# A minibinder on the helical face of a RiboL-PSP-HEPN protein

The surface this binder covers is mostly helical, a stripe of leucines and aromatic side chains bordered by charged and polar residues. It belongs to a RiboL-PSP-HEPN domain-containing protein from Pseudomonadaceae.

Target sequence: MIMESQGLCERFDKALISLLDMNGILRDDLNALLDAFPDQRSQVLRRNFVRASWAYVEAITHAFKLMVSMLVSEGACKLEPKEAAFLERPRTATLTNIEQTIKLVAKVFSVPECNIGNGADWRHVGPSMKIRNRLVHPKSMESLHVTDSEWDTHRDGFVWLVEAFDGLLTDISGNGEQRNRGS

The binder has 70 residues in three helices, the first of which lies along the stripe.

Starting binder sequence: MSKAFILYLAAYFAIDAKKFKILKEDDKDPEKYKKFKKKYDEIEEEILDILENSENPEEELKKVLKRIKK

The two are predicted to dock like this:
Amino acid sequence: MIMESQGLCERFDKALISLLDMNGILRDDLNALLDAFPDQRSQVLRRNFVRASWAYVEAITHAFKLMVSMLVSEGACKLEPKEAAFLERPRTATLTNIEQTIKLVAKVFSVPECNIGNGADWRHVGPSMKIRNRLVHPKSMESLHVTDSEWDTHRDGFVWLVEAFDGLLTDISGNGEQRNRGS
Amino acid sequence: MSKAFILYLAAYFAIDAKKFKILKEDDKDPEKYKKFKKKYDEIEEEILDILENSENPEEELKKVLKRIKK
Repeated sequence: MIMESQGLCERFDKALISLLDMNGILRDDLNALLDAFPDQRSQVLRRNFVRASWAYVEAITHAFKLMVSMLVSEGACKLEPKEAAFLERPRTATLTNIEQTIKLVAKVFSVPECNIGNGADWRHVGPSMKIRNRLVHPKSMESLHVTDSEWDTHRDGFVWLVEAFDGLLTDISGNGEQRNRGS
Repeated sequence: MSKAFILYLAAYFAIDAKKFKILKEDDKDPEKYKKFKKKYDEIEEEILDILENSENPEEELKKVLKRIKK
């Protein structure tokens, strides 16, 4: 059977667009929560938004890992054995998975890393994930309450992560532009 | 992976970043929020249409990305 395709480009587009469509559903769920609960003091909003936002972040992280896997399969990059093992690992702790994925994508595309682990705003991501983990495995009534301070921490960590993904892709999209006009 | 597809991905995530930036703003005007969300929903449809149907998707997506980043 002969496929009328643009070959490799069509295969990548289809797979990544499908993942982005799923990501869009998760984003729409987050927006629907904000629409339904305009008072951000609502514990129903806080608990559900924290859990749902981490699902959204993990879906984006998976999409980035697929991107790298597809570049490897094209022969466009070669990974160190530890990097290849990371991509094939069935489970990785969430924060480690995000951090290693961002660093790997930055390396593969030769773009600057975000200030992961050292930046002031990154310091909110770990505590934000701990809030999510507590809400998923509650041990008491106190476990289910998201304080004003914790809500601020989550919003800062979540927005930072979304902006990090944006910045990474923006830098990648600028690759290959030539600035040197002289000989 | 093509340059046009990379530009599509960059625009896609730039839209997400813009949409979620409002999380840290006080809600002062529901009509303004609806208009803002509709704007970016329309741009998301635009970039997919450009990617799938444009005769020059790379150049068109560059223009959209600049518009988002403004």

Every structure and binding effect described here is predicted by computer rather than measured. Each variant is made from the current lead and compared with it, beginning with the starting design. All changes are in the binder, and target residues are identified as such.

## The polar edges

What happens when Lys19 changes to Arg in the first helix and Leu65 to Met in the third?

Prediction: The pair is computed to be about neutral. Lys19 sits near the target's Arg27, and arginine adds some packing there while keeping the like charges close. Position 65 trades a faint contact with target Ser173 for one with target Thr170. Neither change is kept.

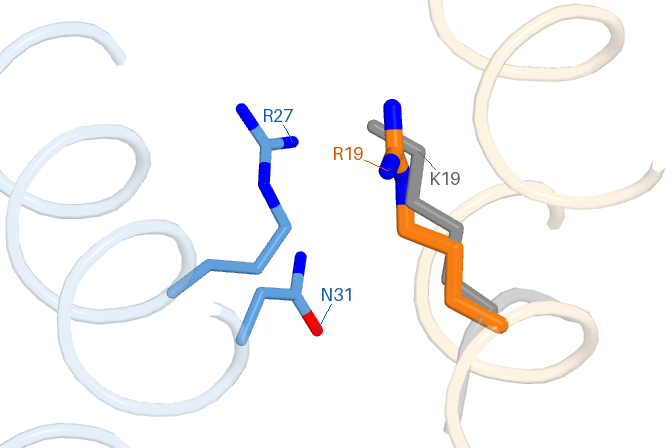
Lys19 to Arg, with the old side chain gray, the new one orange, and target Arg27 and Asn31 blue. The close-ups each come from a single predicted structure, whose polar contacts are dashed; some don't hold up in repeat predictions, and the text doesn't count them.

How does a variant fare with Ala14 to Lys in the first helix and Tyr33 to Arg in the second?

Prediction: The calculation is essentially indifferent, so the starting design stays. Both original residues only graze the target. Arg33 forms a salt bridge with target Asp35, while Lys14 bonds to target Asp166 and Thr170. However, binder Lys69 loses its bonds to that same pair, so Lys14 may merely take over an existing job.

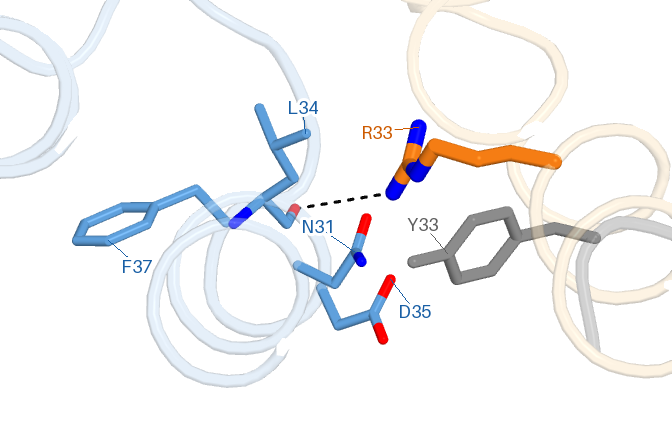
Tyr33 to Arg beside target Asn31, Leu34, Asp35 and Phe37.

## The first helix and its flanking salt bridges

What follows from Met1 to Trp at the binder's tip and Phe13 to Arg midway along the first helix?

Prediction: This variant is disfavored by the calculation. Phe13 lies against target Leu20, Ile60 and Leu169. Arginine finds hydrogen bonds to target Asn23 and Tyr56, but brings charge into a greasy patch near target Arg27, a plausible cost. Trp1 also exchanges contacts with target Met67 and Glu74 for Leu16, so either change could be responsible.

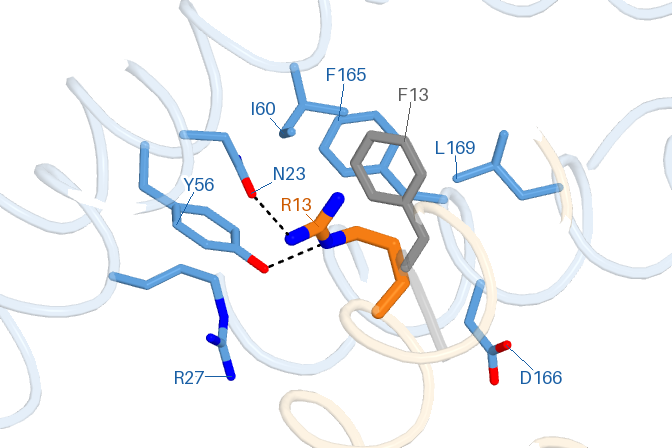
Phe13 to Arg among target Asn23, Arg27, Tyr56, Ile60 and Leu169.

What is the effect of Ala14 to Val together with Glu44 to His in the second helix?

Prediction: The result is a large predicted loss. Val14 presses against target Asp166, which loses its salt bridge to binder Lys69. His44 gives up the glutamate's salt bridge to target Arg27 and finds no stable partner. Breaking ion pairs on both flanks probably outweighs the contacts gained elsewhere.

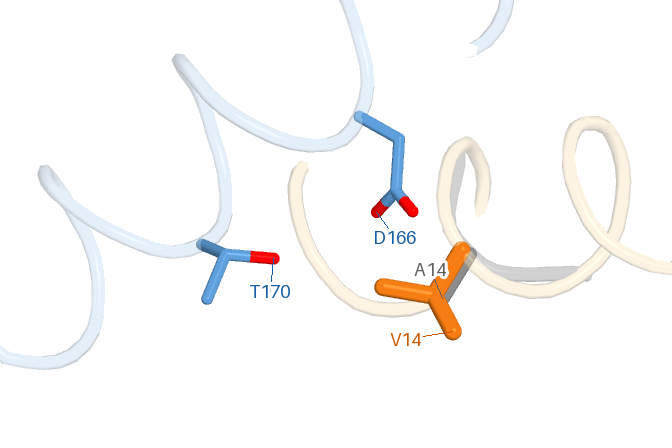
Ala14 to Val next to target Asp166 and Thr170.

How do Leu9 to Phe and Phe20 to Asp, both in the first helix, affect the design?

Prediction: They are strongly disfavored, and the calculation cannot place the binder reliably. In the current lead, Leu9 nestles among target leucines, and Phe20 meets target Leu30, Tyr56, Phe158 and Val162. Burying an aspartate there should be costly, though the larger ring at position 9 may also crowd its neighbors.

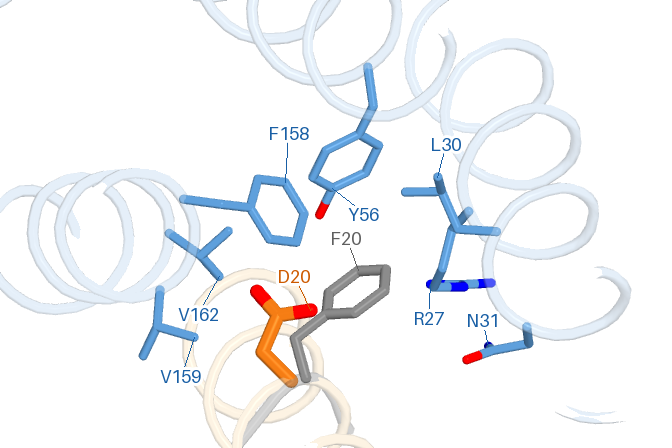
Phe20 to Asp, laid onto the current lead's pose, with target Leu30, Tyr56, Phe158 and Val162.

What comes of pairing Glu44 to Tyr with Lys69 to Arg in the third helix?

Prediction: The combination is computed to be unfavorable. Arg69 preserves the lysine's bonds to target Asp166 and Thr170, whereas Tyr44 only brushes target Arg27. The missing salt bridge at position 44 is therefore the likelier cause.

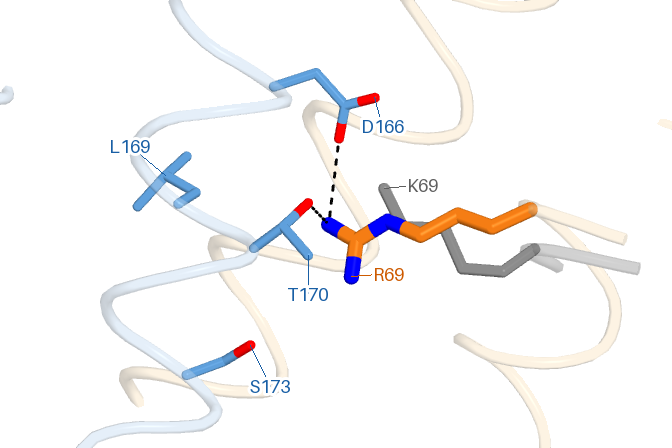
Lys69 to Arg near target Asp166, Leu169 and Thr170.

## Along the hydrophobic stripe

What happens with Asp16 to Asn and Leu23 to Phe, both in the first helix?

Prediction: This is a predicted gain, and the variant becomes the current lead. Leu23 contacts target Leu34, Phe49, Arg155 and Phe158. Phenylalanine stays against target Leu34 and reaches Phe37, Gln40 and Trp151, suggesting that a ring fills this aromatic pocket better. Asn16 replaces the salt bridge to target Arg27 with a hydrogen bond. The two contributions cannot be separated.

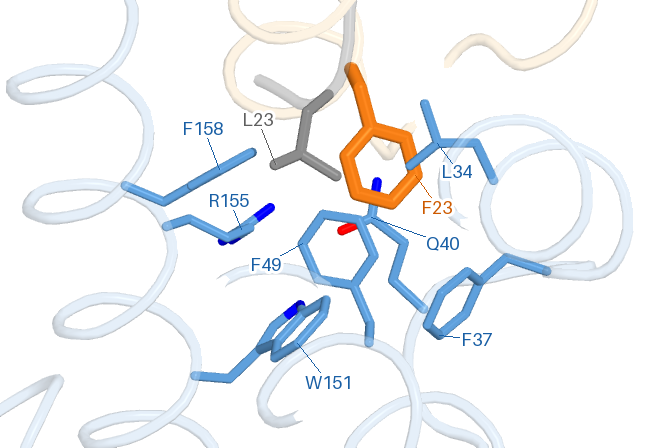
Leu23 to Phe among target Leu34, Phe37, Gln40, Phe49 and Trp151.

How does the design respond to Ala14 to Gln and Phe20 to Ile?

Prediction: The pair is computed to be highly unfavorable, and no dependable binding pose emerges. Phe20 spans target Leu30, Leu34, Tyr56, Phe158 and Val162, a space that the smaller, branched isoleucine may fill poorly. Glutamine also adds bulk beside target Asp166 and could share the blame.

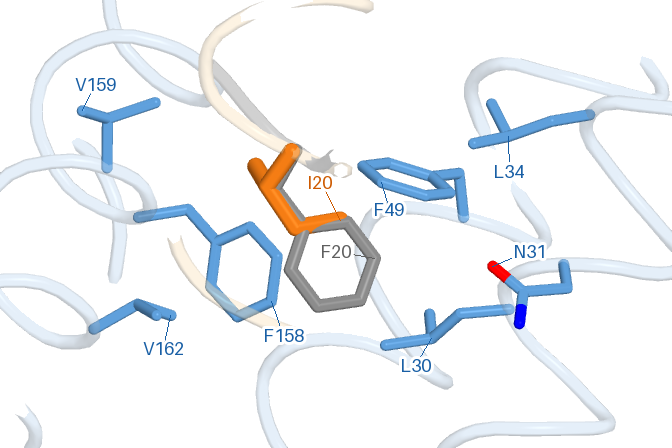
Phe20 to Ile amid target Leu30, Leu34, Phe158 and Val162.

What do Phe5 to Met, early in the first helix, and Glu44 to Asp do?

Prediction: There is no clear predicted difference, and neither change is adopted. Phe5 covers target Leu16, Ile17 and Leu20, of which methionine retains only Leu16. Asp44, though shorter than glutamate, still pairs with target Arg27. Keeping each position's chemical character seems sufficient here.

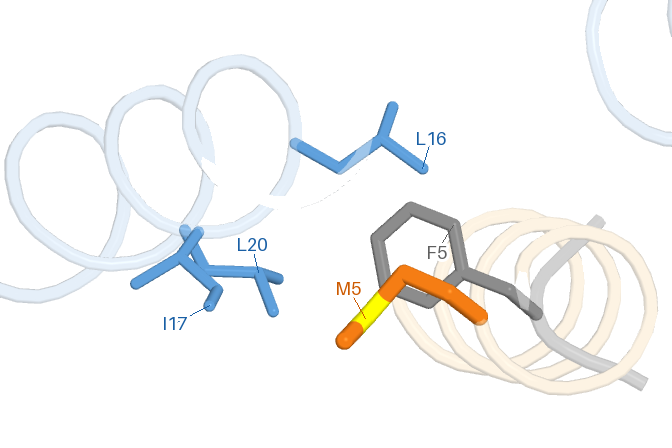
Phe5 to Met against target Leu16, Ile17 and Leu20.

What results from Tyr8 to Lys and Tyr12 to Leu, one helical turn apart?

Prediction: The calculation favors this variant, which becomes the current lead. Both tyrosines rest on target Leu20, and their replacements touch the target only lightly. Elsewhere, binder Phe13 gains target Asn23, binder Phe20 gains target Phe49, and binder Lys19 no longer sits close to target Arg27, although binder Asn16 loses its hydrogen bond there. The helix may settle better without the rings, but the new residues' own contacts do not explain the gain.

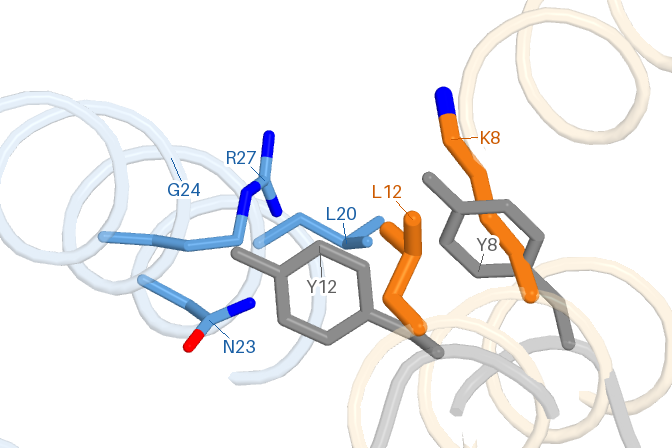
Tyr12 to Leu and Tyr8 to Lys beside target Leu20, Asn23 and Arg27.

Where do Leu12 to Arg and Tyr33 to Met leave the design?

Prediction: They bring a large predicted loss. Arg12 puts a positive charge near target Arg27, which leucine only skims, while Met33 loses a faint contact with target Leu34. Repulsion is a reasonable explanation, and the lost salt bridge between binder Lys21 and target Glu163 may add to it.

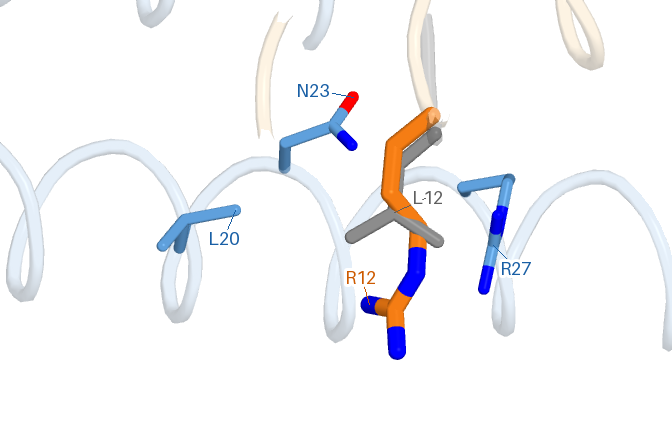
Leu12 to Arg near target Leu20, Asn23 and Arg27.

## The end of the first helix and the adjoining loop

What is the effect of Lys21 to His and Lys24 to Leu?

Prediction: The variant is strongly disfavored by the calculation. Lys21 and Lys24 form salt bridges with target Glu163 and Asp156, respectively. His21 manages only a hydrogen bond, and Leu24 exchanges its charge pairing for contact with target Phe49 and Phe158. Extra hydrophobic contact apparently cannot replace positive charge along this acidic edge.

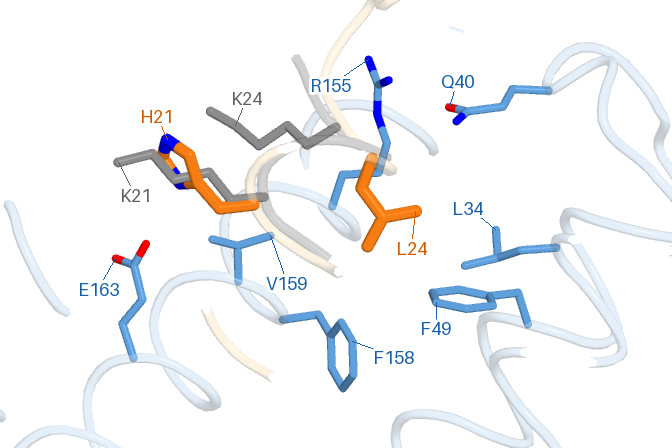
Lys24 to Leu and Lys21 to His with target Phe49, Arg155, Phe158 and Glu163.

How does Lys21 to Arg fare alongside Asp27 to Asn in the loop?

Prediction: Together they are computed to be unfavorable. Arg21 keeps the salt bridge to target Glu163. Asn27 still rests against target Gln40 but, being neutral, loses the aspartate's salt bridge to target Arg155, which is the more evident cost.

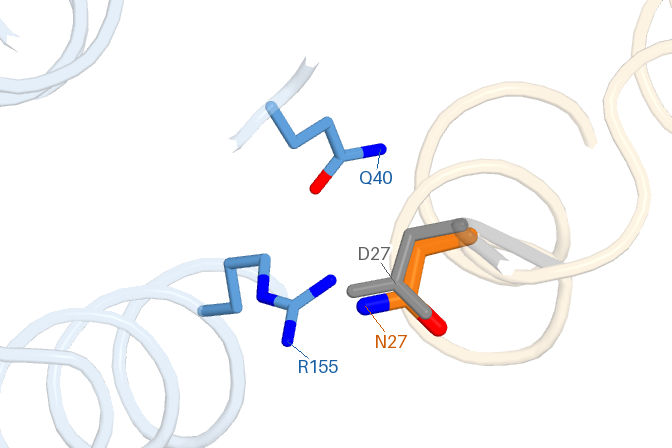
Asp27 to Asn beside target Gln40 and Arg155.

What about Leu12 to Phe combined with Asp27 to Ser?

Prediction: This too is a predicted loss. Like leucine, Phe12 makes only glancing contact with target Arg27. Ser27 stays against target Gln40 without the salt bridge to target Arg155, strengthening the inference that the loop's negative charge matters.

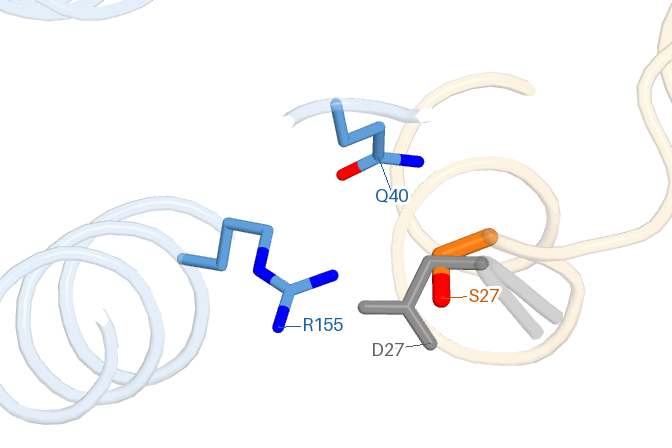
Asp27 to Ser beside target Gln40 and Arg155.

## The central pocket and its surroundings

What happens when Ala14 to Val accompanies Glu44 to Thr?

Prediction: The pair is heavily disfavored by the calculation, leaving the binder's placement uncertain. Threonine cannot reproduce the salt bridge to target Arg27. Valine may crowd target Asp166, which alanine only grazes, and both new residues are beta-branched, a shape that helices tolerate poorly. These possible costs remain entangled.

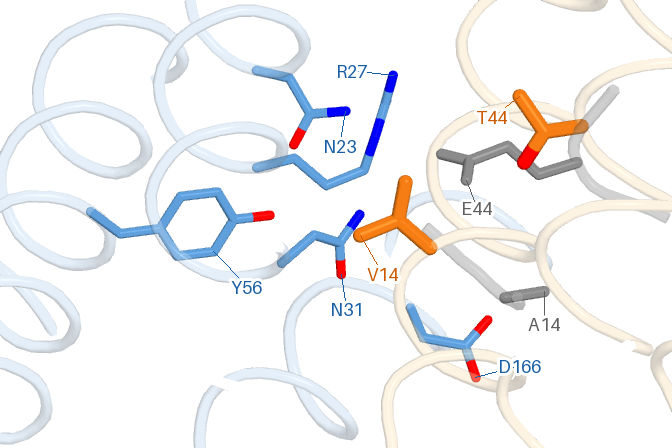
Glu44 to Thr and Ala14 to Val, laid onto the current lead's pose, with target Arg27 and Asp166.

What follows from Leu7 to Ser and Phe20 to Tyr in the first helix?

Prediction: The variant is computed to be unfavorable. Ser7 turns a packing contact with target Ser173 into a hydrogen bond. Tyr20 keeps most of the phenylalanine's neighbors but loses target Phe49. Its hydroxyl may suit this nonpolar pocket poorly, although serine could also weaken the helix.

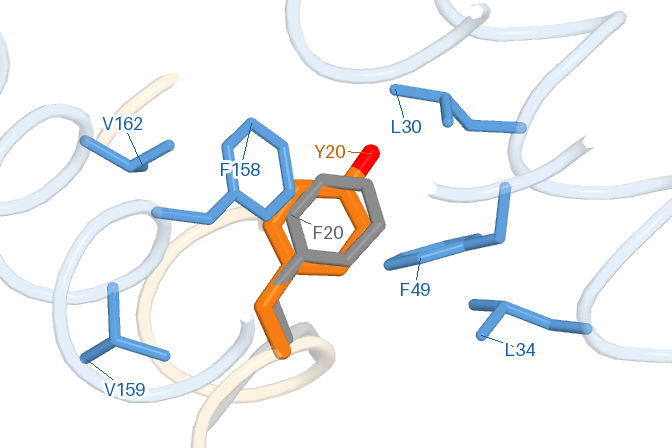
Phe20 to Tyr among target Leu30, Leu34, Phe49, Phe158 and Val162.

How does a variant fare with Asp27 to Asn in the loop and Lys62 to Glu in the third helix?

Prediction: A large predicted loss results. Asn27 gives up the salt bridge to target Arg155 and now scarcely reaches target Gln40. Position 62 has no lasting target contact before or after, so the contacts do not fully explain why this loss exceeds that of the earlier Asn27 variant.

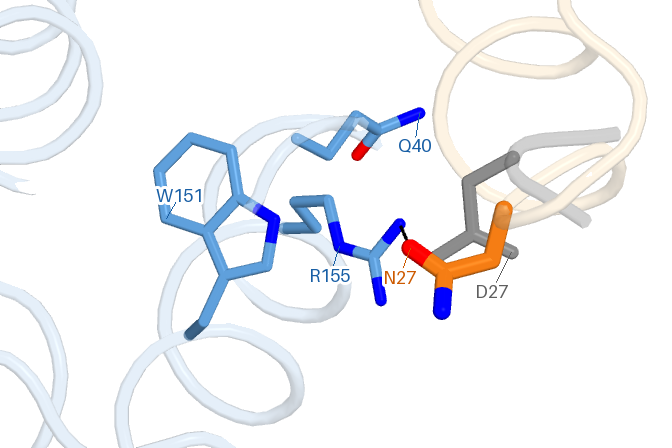
Asp27 to Asn near target Gln40, Trp151 and Arg155.

## The whole interface

The best design carries Tyr8 to Lys, Tyr12 to Leu, Asp16 to Asn and Leu23 to Phe. It is strongly favored over the start by the calculation, and its interface is predicted with confidence.

Final binder sequence: MSKAFILKLAALFAINAKKFKIFKEDDKDPEKYKKFKKKYDEIEEEILDILENSENPEEELKKVLKRIKK

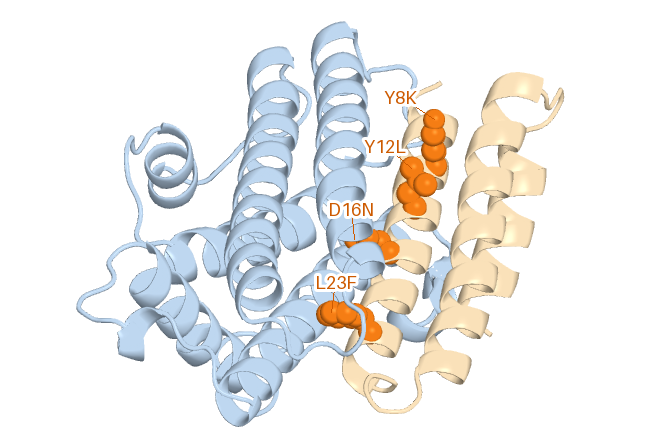
The final complex, with the target pale blue, the binder pale orange, and side chains that differ from the start as orange spheres.

The predictions favor a helix with a continuous hydrophobic face. Binder Phe5, Ile6, Leu9 and Phe13 cover the leucine-rich end of the stripe, Phe20 fills the pocket around target Leu30 and Phe158, and binder Phe23 reaches target Phe37 and Trp151. The evidence comes from paired changes: Phe23 is favored together with Asn16, and Lys8 with Leu12 in place of tyrosines.

Around that face, the predictions favor complementary charges. Acidic side chains at binder positions 27 and 44 meet target Arg155 and Arg27, while basic ones at binder positions 21, 24 and 69 meet target Glu163, Asp156 and Asp166. The disfavored variants argue against removing those charges, placing arginine at binder position 12 or 13, putting valine at 14, or replacing Phe20 with something smaller or more polar.